Scientist: The target is a putative modification methylase from Aurantimonas sp. 22II-16-19i, possibly just one domain of it.

Its sequence is MRELNPVGIRIVFSLFNRDRALAEAVAAYLLDMQRVAARCRQLLRPGGIAVFVIGNAQLRGMQVDNAGHLARSLLETGFDGLKIVRRNLANKSNTPYRTPTGRLSALPTPTTVYGEEHIIMAQLS

The starting nanobody is EVQLVESGGGLVQAGESLRLSCAASGSGLEYIRMGWYRQPPGKQREGVAAIGSAGGINYAESVKGRFAISKANAKNTVYLQMNSLRPEDTAVYYCKVSGINASYWGQGTQVTVSS

This is the structural model for those sequences.
């Protein structure tokens, strides 16, 4: 699993136009996540279930679809039966906020750093 | 909505071959994985063979070397060549197509292998 899947290619290509060093770091992260999917396949028996909790990110004004990338990686690796459940993290007392300039704040602001996470469940077929 | 048209099932004698096909049609879905499951009499449905959009192929251990999966990309069609059939291959075979947000099952086709 040395090459990014098509979701990963789209993410990295879009970031490359804005911040080349960041795009390279994200490519490495996405390749590692493809390796994680492949390793999970190796560790599970047929019918085994893998569960991931993963959050999408916003980088340089772009939505980075980590959940979609991992979901595709799992299907390409041999998992099936994907179920993706969103969990809303807004209004938790320890959820960080952003100021109007995008800096992190412990005080409530109109912008939150993380709004939701995705729970991805897949069964090895 | 996606529609699946399956064909190729039937009754054969042990050692013979069958070829299943499944054509997917309809609006809107990128297919990442296409393949076959089967449900033997009195047992749970189990995976048989699948092929990913990038060409990666997976087989159940019990069918490796006897079954071959392939696809015709231009038609969203998947085939299962089943050689050297055994009575234990008797099952209803289901086509499945899977994307990130949805998956679809065929209606199933009976394969019966007599000794």
């Amino acid at each position: 699993m040395r090459e990014l899947n098509p979701v990963g290619i789209r993410i990295v290509f879009s970031l490359f136009n804005r911040d080349r060093a960041l795009a390279e770091a994200v490519a490495a992260y996405l390749l590692d996540m493809q390796r994680v999917a492949a390793r999970c396949r190796q560790l599970l028996r047929p019918g085994g279930i893998a569960v991931f909790v993963i959050g999408n990110a916003q980088l340089r004004g772009m939505q980075v679809d980590n959940a979609g990338h991992l979901a595709r990686s799992l299907l390409e690796t041999g998992f099936d039966g994907l179920k993706i459940v969103r969990r809303n993290l807004a209004n938790k007392s320890n959820t960080p906020y952003r100021t109007p300039t995008g800096r992190l704040s412990a005080l409530p602001t109109p912008t939150t750093v993380y709004g939701e996470e995705h729970i991805i469940m897949a069964q090895l077929s | 909505e996606v529609q699946l048209v399956e064909s190729g099932g039937g009754l054969v004698q042990a050692g013979e071959s069958l070829r299943l096909s499944c054509a997917a049609s309809g609006s809107g879905l990128e297919y990442i994985r296409m393949g076959w499951y089967r449900q033997p009499p009195g047992k749970q449905r189990e995976g048989v063979a699948a092929i990913g959009s990038a060409g990666g192929i997976n087989y159940a251990e019990s069918v490796k070397g006897r079954f071959a999966i392939s696809k015709a990309n231009a038609k969203n069609t998947v085939y299962l060549q089943m050689n050297s059939l055994r009575p234990e291959d008797t099952a209803v075979y289901y086509c499945k197509v899977s994307g990130i947000n949805a998956s679809y099952w065929g209606q199933g086709t009976q394969v019966t292998v007599s000794s």

Numbering runs sequentially along each chain, with no antibody scheme. Where is the site?

Colleague: It centers on a target helix carrying Ala71, Arg72, Leu75, Glu76 and Thr77, and the following loop with Gly78 and Asp80. Arg41 and the terminal Ser125 lie nearby. Every structure and outcome here is a computed prediction, with nothing measured in a lab.

Scientist: How does the starting design sit there?

Colleague: In CDR1, Glu30 forms a salt bridge with the target's Arg72, Ile32 packs against Arg72 and Leu75, and Arg33 reaches Leu75, Gly78 and Ser125. In CDR2, Ser53 hydrogen-bonds to the target's Arg72 and Glu76. Framework Tyr37 and CDR3's Lys96 and Ser98 converge on the target's Asp80, while the binder's Ile100 rests on Ala71 and Arg72.

Scientist: Taking that as the parent, the best design so far, what does I32Q+G52R+G99M do?

Colleague: The mutant ranks lower, with no reliable pose. Ile32's hydrophobic contact with the target helix is traded for a polar side chain, and two glycines that make little or no contact become bulky. Either lost packing or crowding could be responsible.

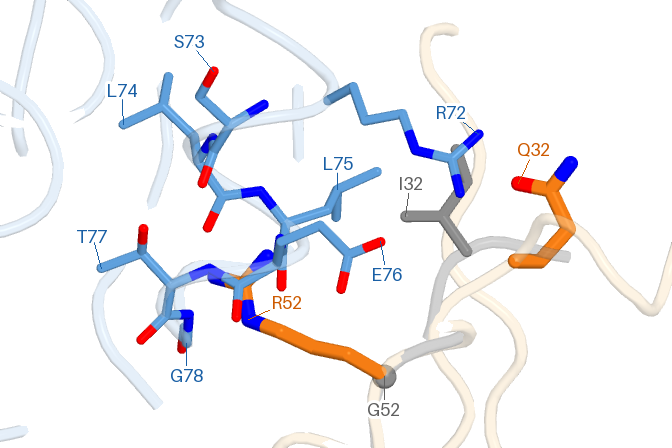
I32Q and G52R are overlaid on the parent's pose near target Arg72, Leu75 and Glu76, with old side chains gray, new ones orange and target residues blue. Each close-up shows one of several predicted models, with close polar atoms joined by dashes; a bond that most other predictions lack is treated as absent in the text.

Scientist: What about S98D, in CDR3?

Colleague: Predicted affinity falls, and the model cannot place the nanobody with confidence. Ser98 hydrogen-bonds to the target's Asp80. An aspartate would put one negative charge against another, which probably explains the loss.

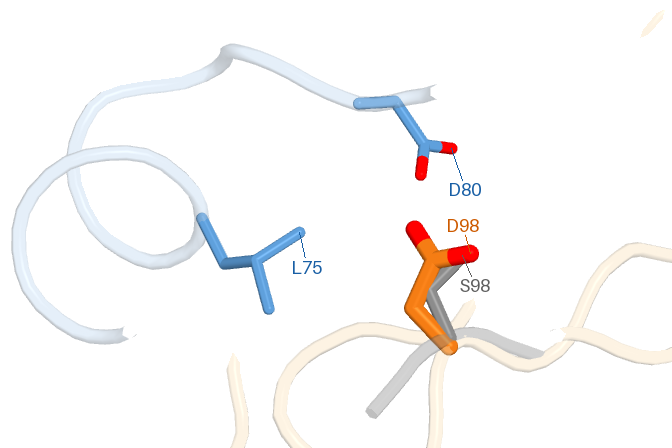
S98D is overlaid on the parent's pose beside target Leu75 and Asp80.

Scientist: And G52A, in CDR2?

Colleague: It is predicted to strengthen binding greatly. Gly52 has no lasting contact, whereas alanine's methyl group packs against the target's Glu76. The binder's Ala54 also gains a backbone hydrogen bond to Glu76, and Arg33 now leans on the target's Asp80. The methyl seems to fill a small gap and settle the loop. This mutant becomes the parent.

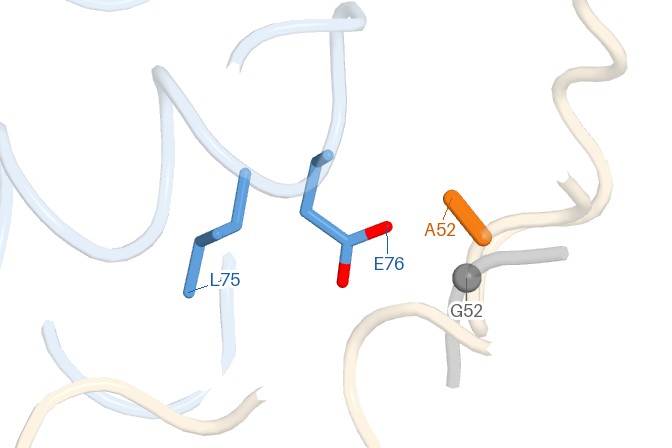
G52A is shown with target Leu75 and Glu76.

Scientist: How does N58D fare in the same loop?

Colleague: It ranks higher. Asn58 only grazes the target's Arg41, Thr77 and Gly78. Aspartate is nearly the same shape, but its charge makes a salt bridge with Arg41, the likely source of the gain. The parent now carries G52A+N58D.

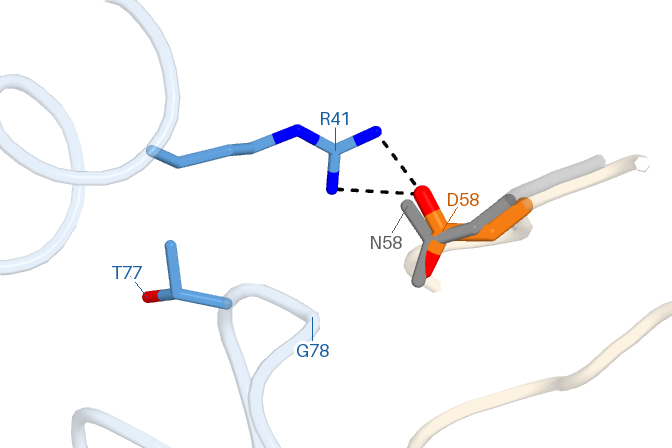
N58D is shown with target Arg41, Thr77 and Gly78.

Scientist: What happens with A52G?

Colleague: Predicted affinity falls sharply. Position 52 loses its packing on the target's Glu76, and the binder's Ile32 and Ala54 lose their contacts with that residue too. Arg33 no longer packs against the target's Asp80. One methyl group apparently supports contacts across two loops.

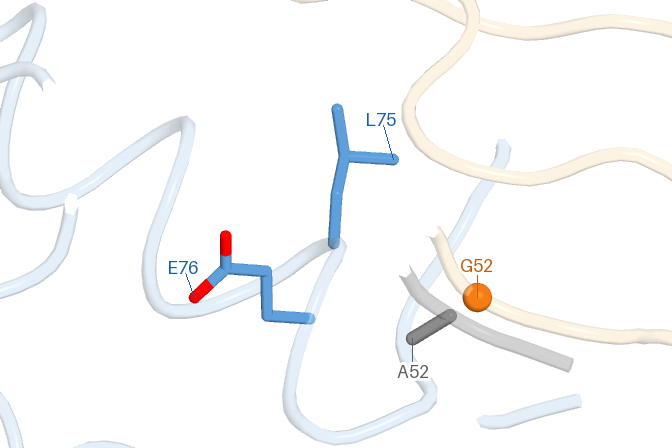
A52G is shown with target Leu75 and Glu76.

Scientist: What does I32P do in CDR1?

Colleague: It is predicted to destabilize the complex substantially. Ile32 touches the target's Arg72, Leu75 and Glu76, while proline keeps only the first two. Next door, Arg33 loses its hydrogen bond to the target's Leu75 backbone. In CDR3, Ile100 leaves Arg72 for the target's Ile84, and Asn101 meets Leu82 and Lys83. Proline may shift how the nanobody sits, and the new contacts do not appear to compensate.

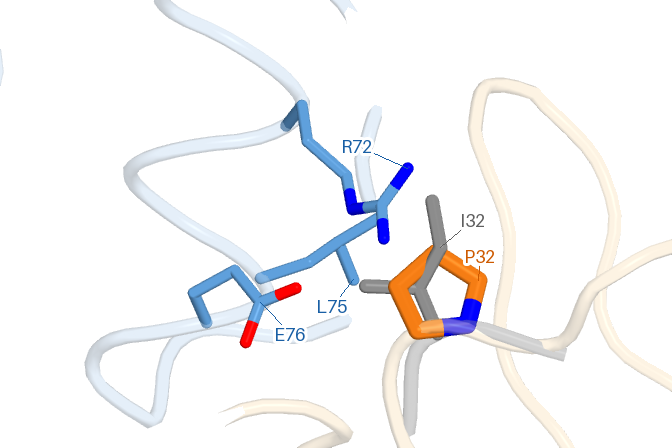
I32P is shown with target Arg72, Leu75 and Glu76.

Scientist: And I32P+D58N+G99S together?

Colleague: That mutant ranks far lower. Pro32 keeps all three helix contacts here, and Ser99, like glycine, only brushes the target's Leu75. Asn58 reduces the salt bridge with the target's Arg41 to a hydrogen bond. The binder's Ser53 loses both its hydrogen bonds and Arg33 its bond to Leu75, despite new contacts from Arg33 to Asp80 and Ala54 to Glu76. Proline and Asn58 are each unfavorable in single-edit comparisons, so both may contribute.

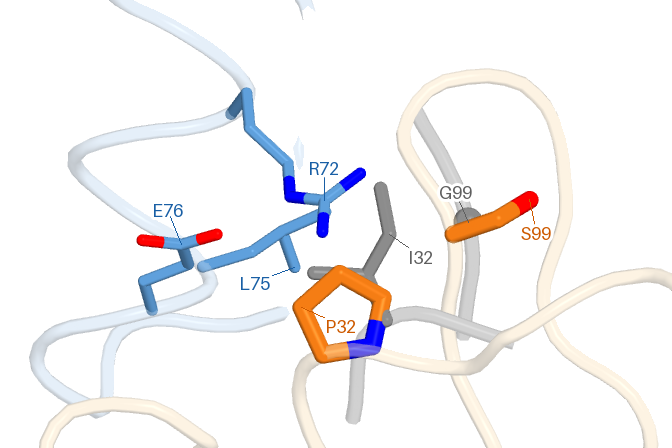
I32P and G99S are shown with target Arg72, Leu75 and Glu76.

Scientist: What is the result of R33E?

Colleague: Predicted binding weakens severely, and no dependable pose emerges. The binder's Arg33 hydrogen-bonds to the target's Leu75 backbone and Ser125, and lies against Gly78 and Asp80. Glutamate is shorter, cannot donate those bonds and brings negative charge near Asp80, all plausible costs.

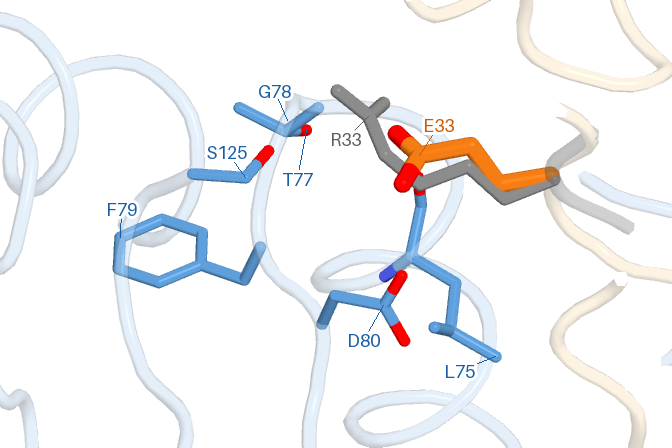
R33E is overlaid on the parent's pose near target Leu75, Gly78, Asp80 and Ser125.

Scientist: And K96E, in CDR3?

Colleague: It ranks far below the parent, with the placement left uncertain. Lys96 packs against the target's Asp80 and forms a salt bridge with it. Reversing the charge presumably turns that attraction into repulsion.

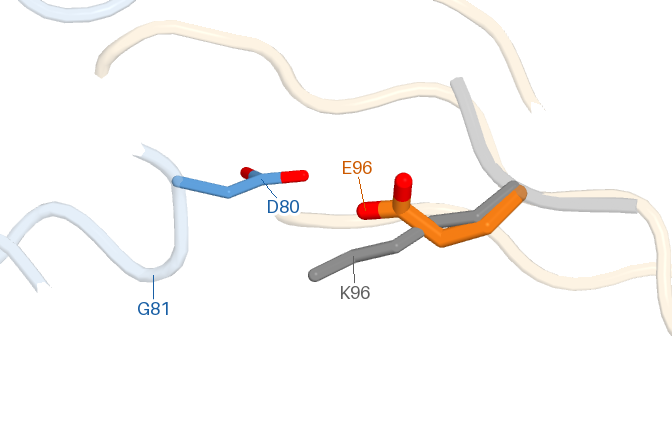
K96E is overlaid on the parent's pose beside target Asp80 and Gly81.

Scientist: How does S98D behave now that the parent has Ala52 and Asp58?

Colleague: Predicted affinity drops steeply, again without a trustworthy pose. Ser98 still hydrogen-bonds to the target's Asp80 in this parent, and the gains in CDR2 do not seem to offset an acid in its place.

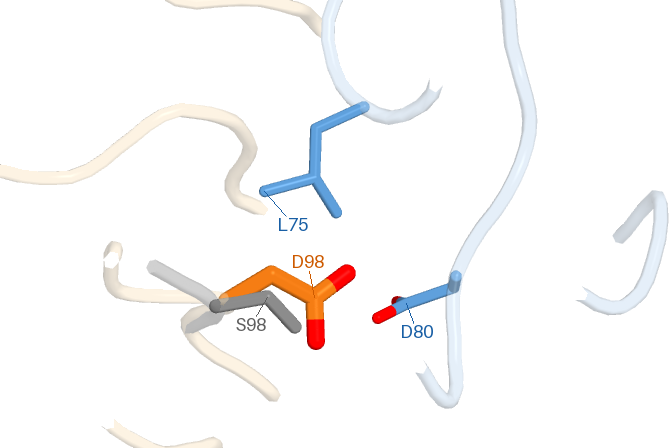
S98D is overlaid on the current parent's pose with target Leu75 and Asp80.

Scientist: What about D58E?

Colleague: The mutant ranks much lower. Glutamate keeps the salt bridge with the target's Arg41 and adds packing there, while the binder's Arg33 exchanges its hydrogen bond to Leu75 for a salt bridge with Asp80. The extra length may nudge the interface, but these contacts do not explain so large a loss.

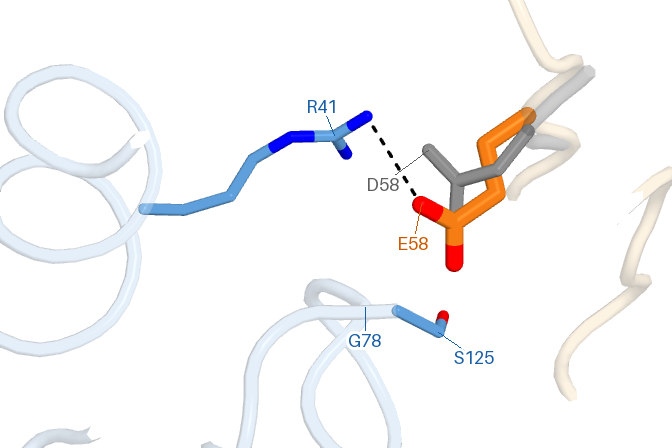
D58E is shown with target Arg41, Gly78 and Ser125.

Scientist: And D58A+K96S+S98D?

Colleague: The combination is predicted to weaken binding greatly, and it has no convincing pose. It removes the salt bridges to the target's Arg41 and Asp80 and puts an acid beside Asp80. S98D is damaging alone, so the share of the other edits is unclear.

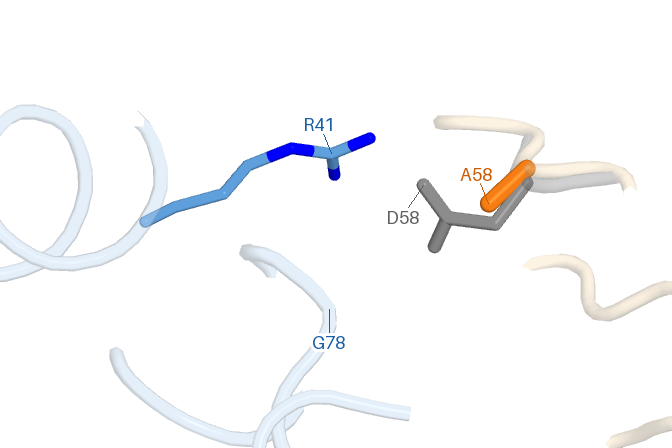
D58A is overlaid on the parent's pose near target Arg41 and Gly78.

Scientist: What does S53W do in CDR2?

Colleague: A large fall in predicted affinity follows, and the model settles on no clear arrangement. Ser53's small hydroxyl bonds to the target's Arg72 and Glu76. Tryptophan removes that hydroxyl and is probably too big to sit so close to the helix.

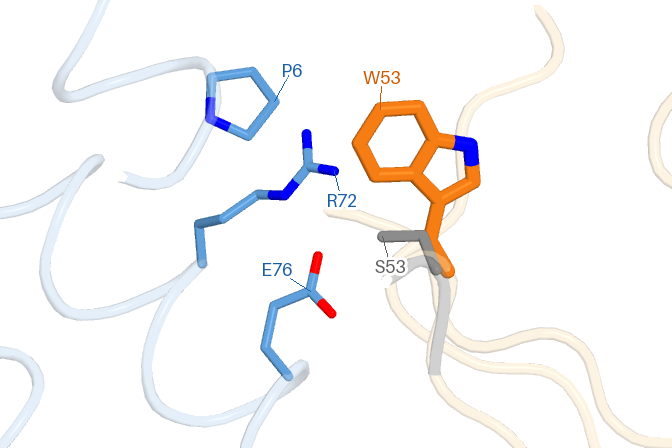
S53W is overlaid on the parent's pose near target Pro6, Arg72 and Glu76.

Scientist: How about D58G?

Colleague: It ranks lower. Glycine makes no lasting contact, so the salt bridge to the target's Arg41 disappears. The loss is milder than with glutamate, which suggests that fit matters here as well as charge.

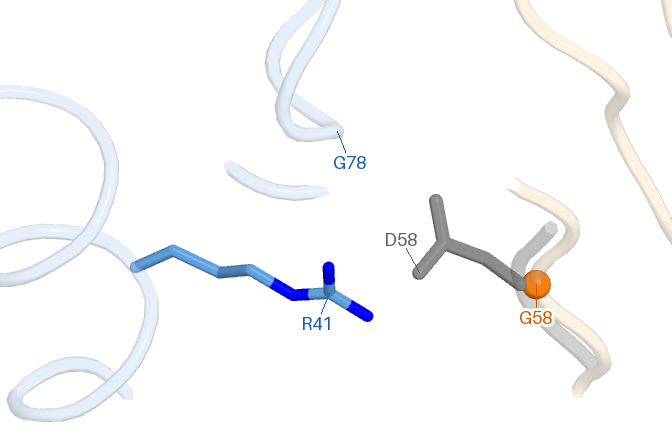
D58G is shown with target Arg41 and Gly78.

Scientist: What comes of S53T+S98F+G99R?

Colleague: It is predicted to destabilize the complex strongly, leaving the pose unresolved. Thr53 keeps a hydroxyl but adds a branch near the target's Arg72 and Glu76. Phe98 cannot hydrogen-bond to Asp80, and Arg99 adds bulk near Leu75. No edit can be singled out.

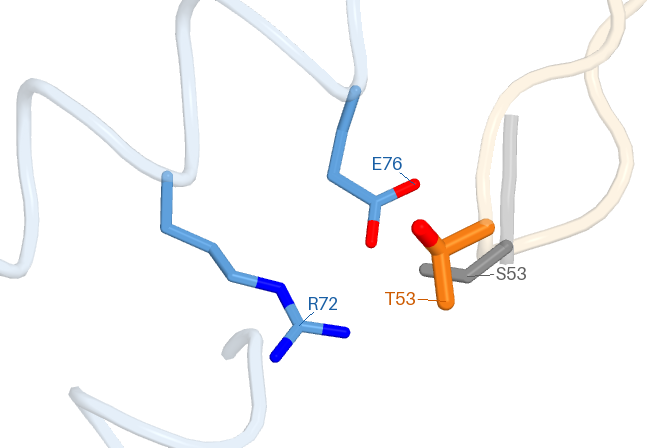
S53T is overlaid on the parent's pose beside target Arg72 and Glu76.

Scientist: And I32P+G56F+I100L?

Colleague: Predicted affinity rises. In CDR2, Gly56 has no stable contact, but phenylalanine packs against the target's Arg41 and Thr77. Pro32 keeps isoleucine's three helix contacts, while Leu100 holds the target's Ala71 and lets go of Arg72. The binder's Ala52 also reaches Thr77, Ala54's bond to Glu76 becomes backbone to backbone, and Ser53 loses its bond to Arg72. Arg33 trades its Leu75 bond for a salt bridge with Asp80.

Since proline alone ranks far lower, the new aromatic packing is a plausible source of the gain, though neither G56F nor I100L appears by itself. All three edits pass into the parent.

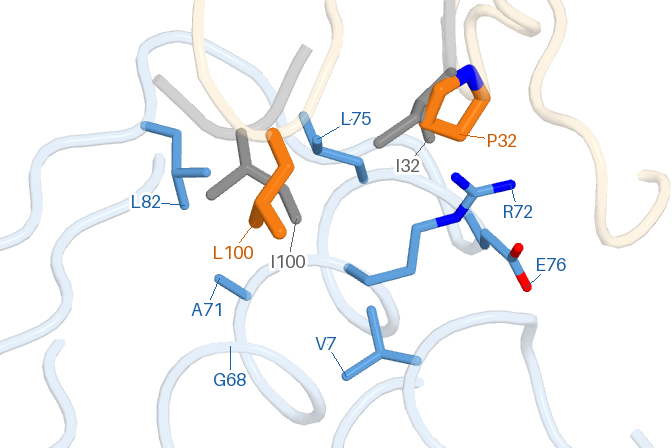
I100L and I32P are shown with target Ala71, Arg72, Leu75 and Glu76.

Scientist: What does G99N do in CDR3?

Colleague: The ranking is essentially unchanged. Asparagine, like glycine, only skims the target's Leu75. The binder's Leu100 gains packing against Arg72 and Leu75 without a clear benefit, so the parent keeps Gly99.

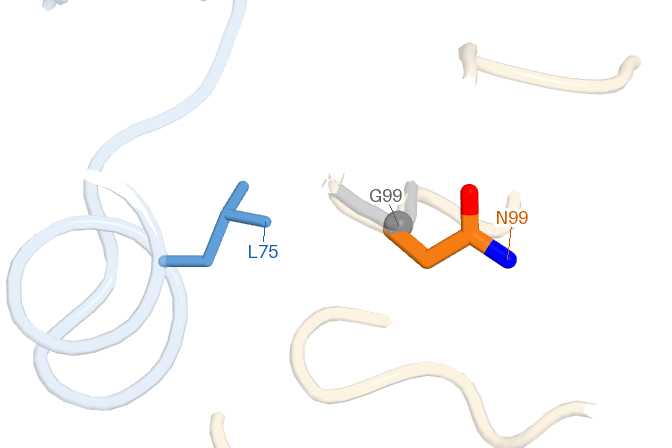
G99N is shown with target Leu75.

Scientist: Which design is best overall?

Colleague: The one carrying I32P+G52A+G56F+N58D+I100L. It ranks far higher than the start, and its interface is predicted with confidence.

Its sequence is EVQLVESGGGLVQAGESLRLSCAASGSGLEYPRMGWYRQPPGKQREGVAAIASAGFIDYAESVKGRFAISKANAKNTVYLQMNSLRPEDTAVYYCKVSGLNASYWGQGTQVTVSS

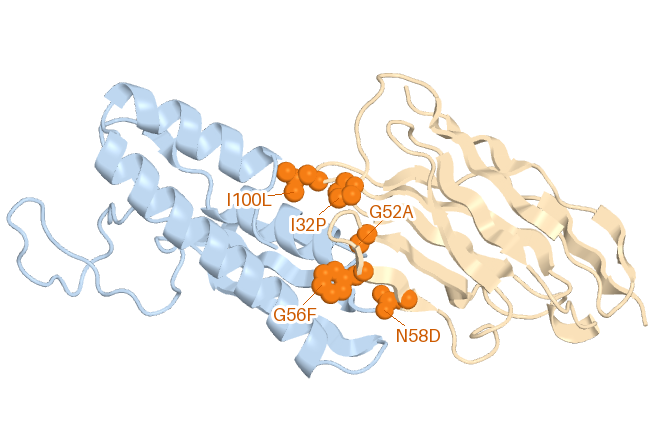
The final complex has the target in pale blue, the binder in pale orange and the side chains that differ from the start as orange spheres.

Scientist: So what does this target want from a binder?

Colleague: Around the target's Asp80, the predictions favor positive charges and hydrogen-bond donors, supplied by the binder's Arg33, Lys96, Ser98 and Tyr37. Against the target's Glu76, they favor small side chains, with alanine at binder position 52 and serine at 53. For the target's Arg41, they prefer the short acid Asp58, with Phe56 packing alongside in the best design. That design also pairs Glu30 with the target's Arg72 and covers the helix with nonpolar residues at 32 and 100, although those roles are less directly tested.

They argue against acids at binder positions 33, 96 and 98, glycine at 52, tryptophan at 53, and lengthening or neutralizing Asp58. Proline at 32 is favored only in the company of Phe56 and Leu100.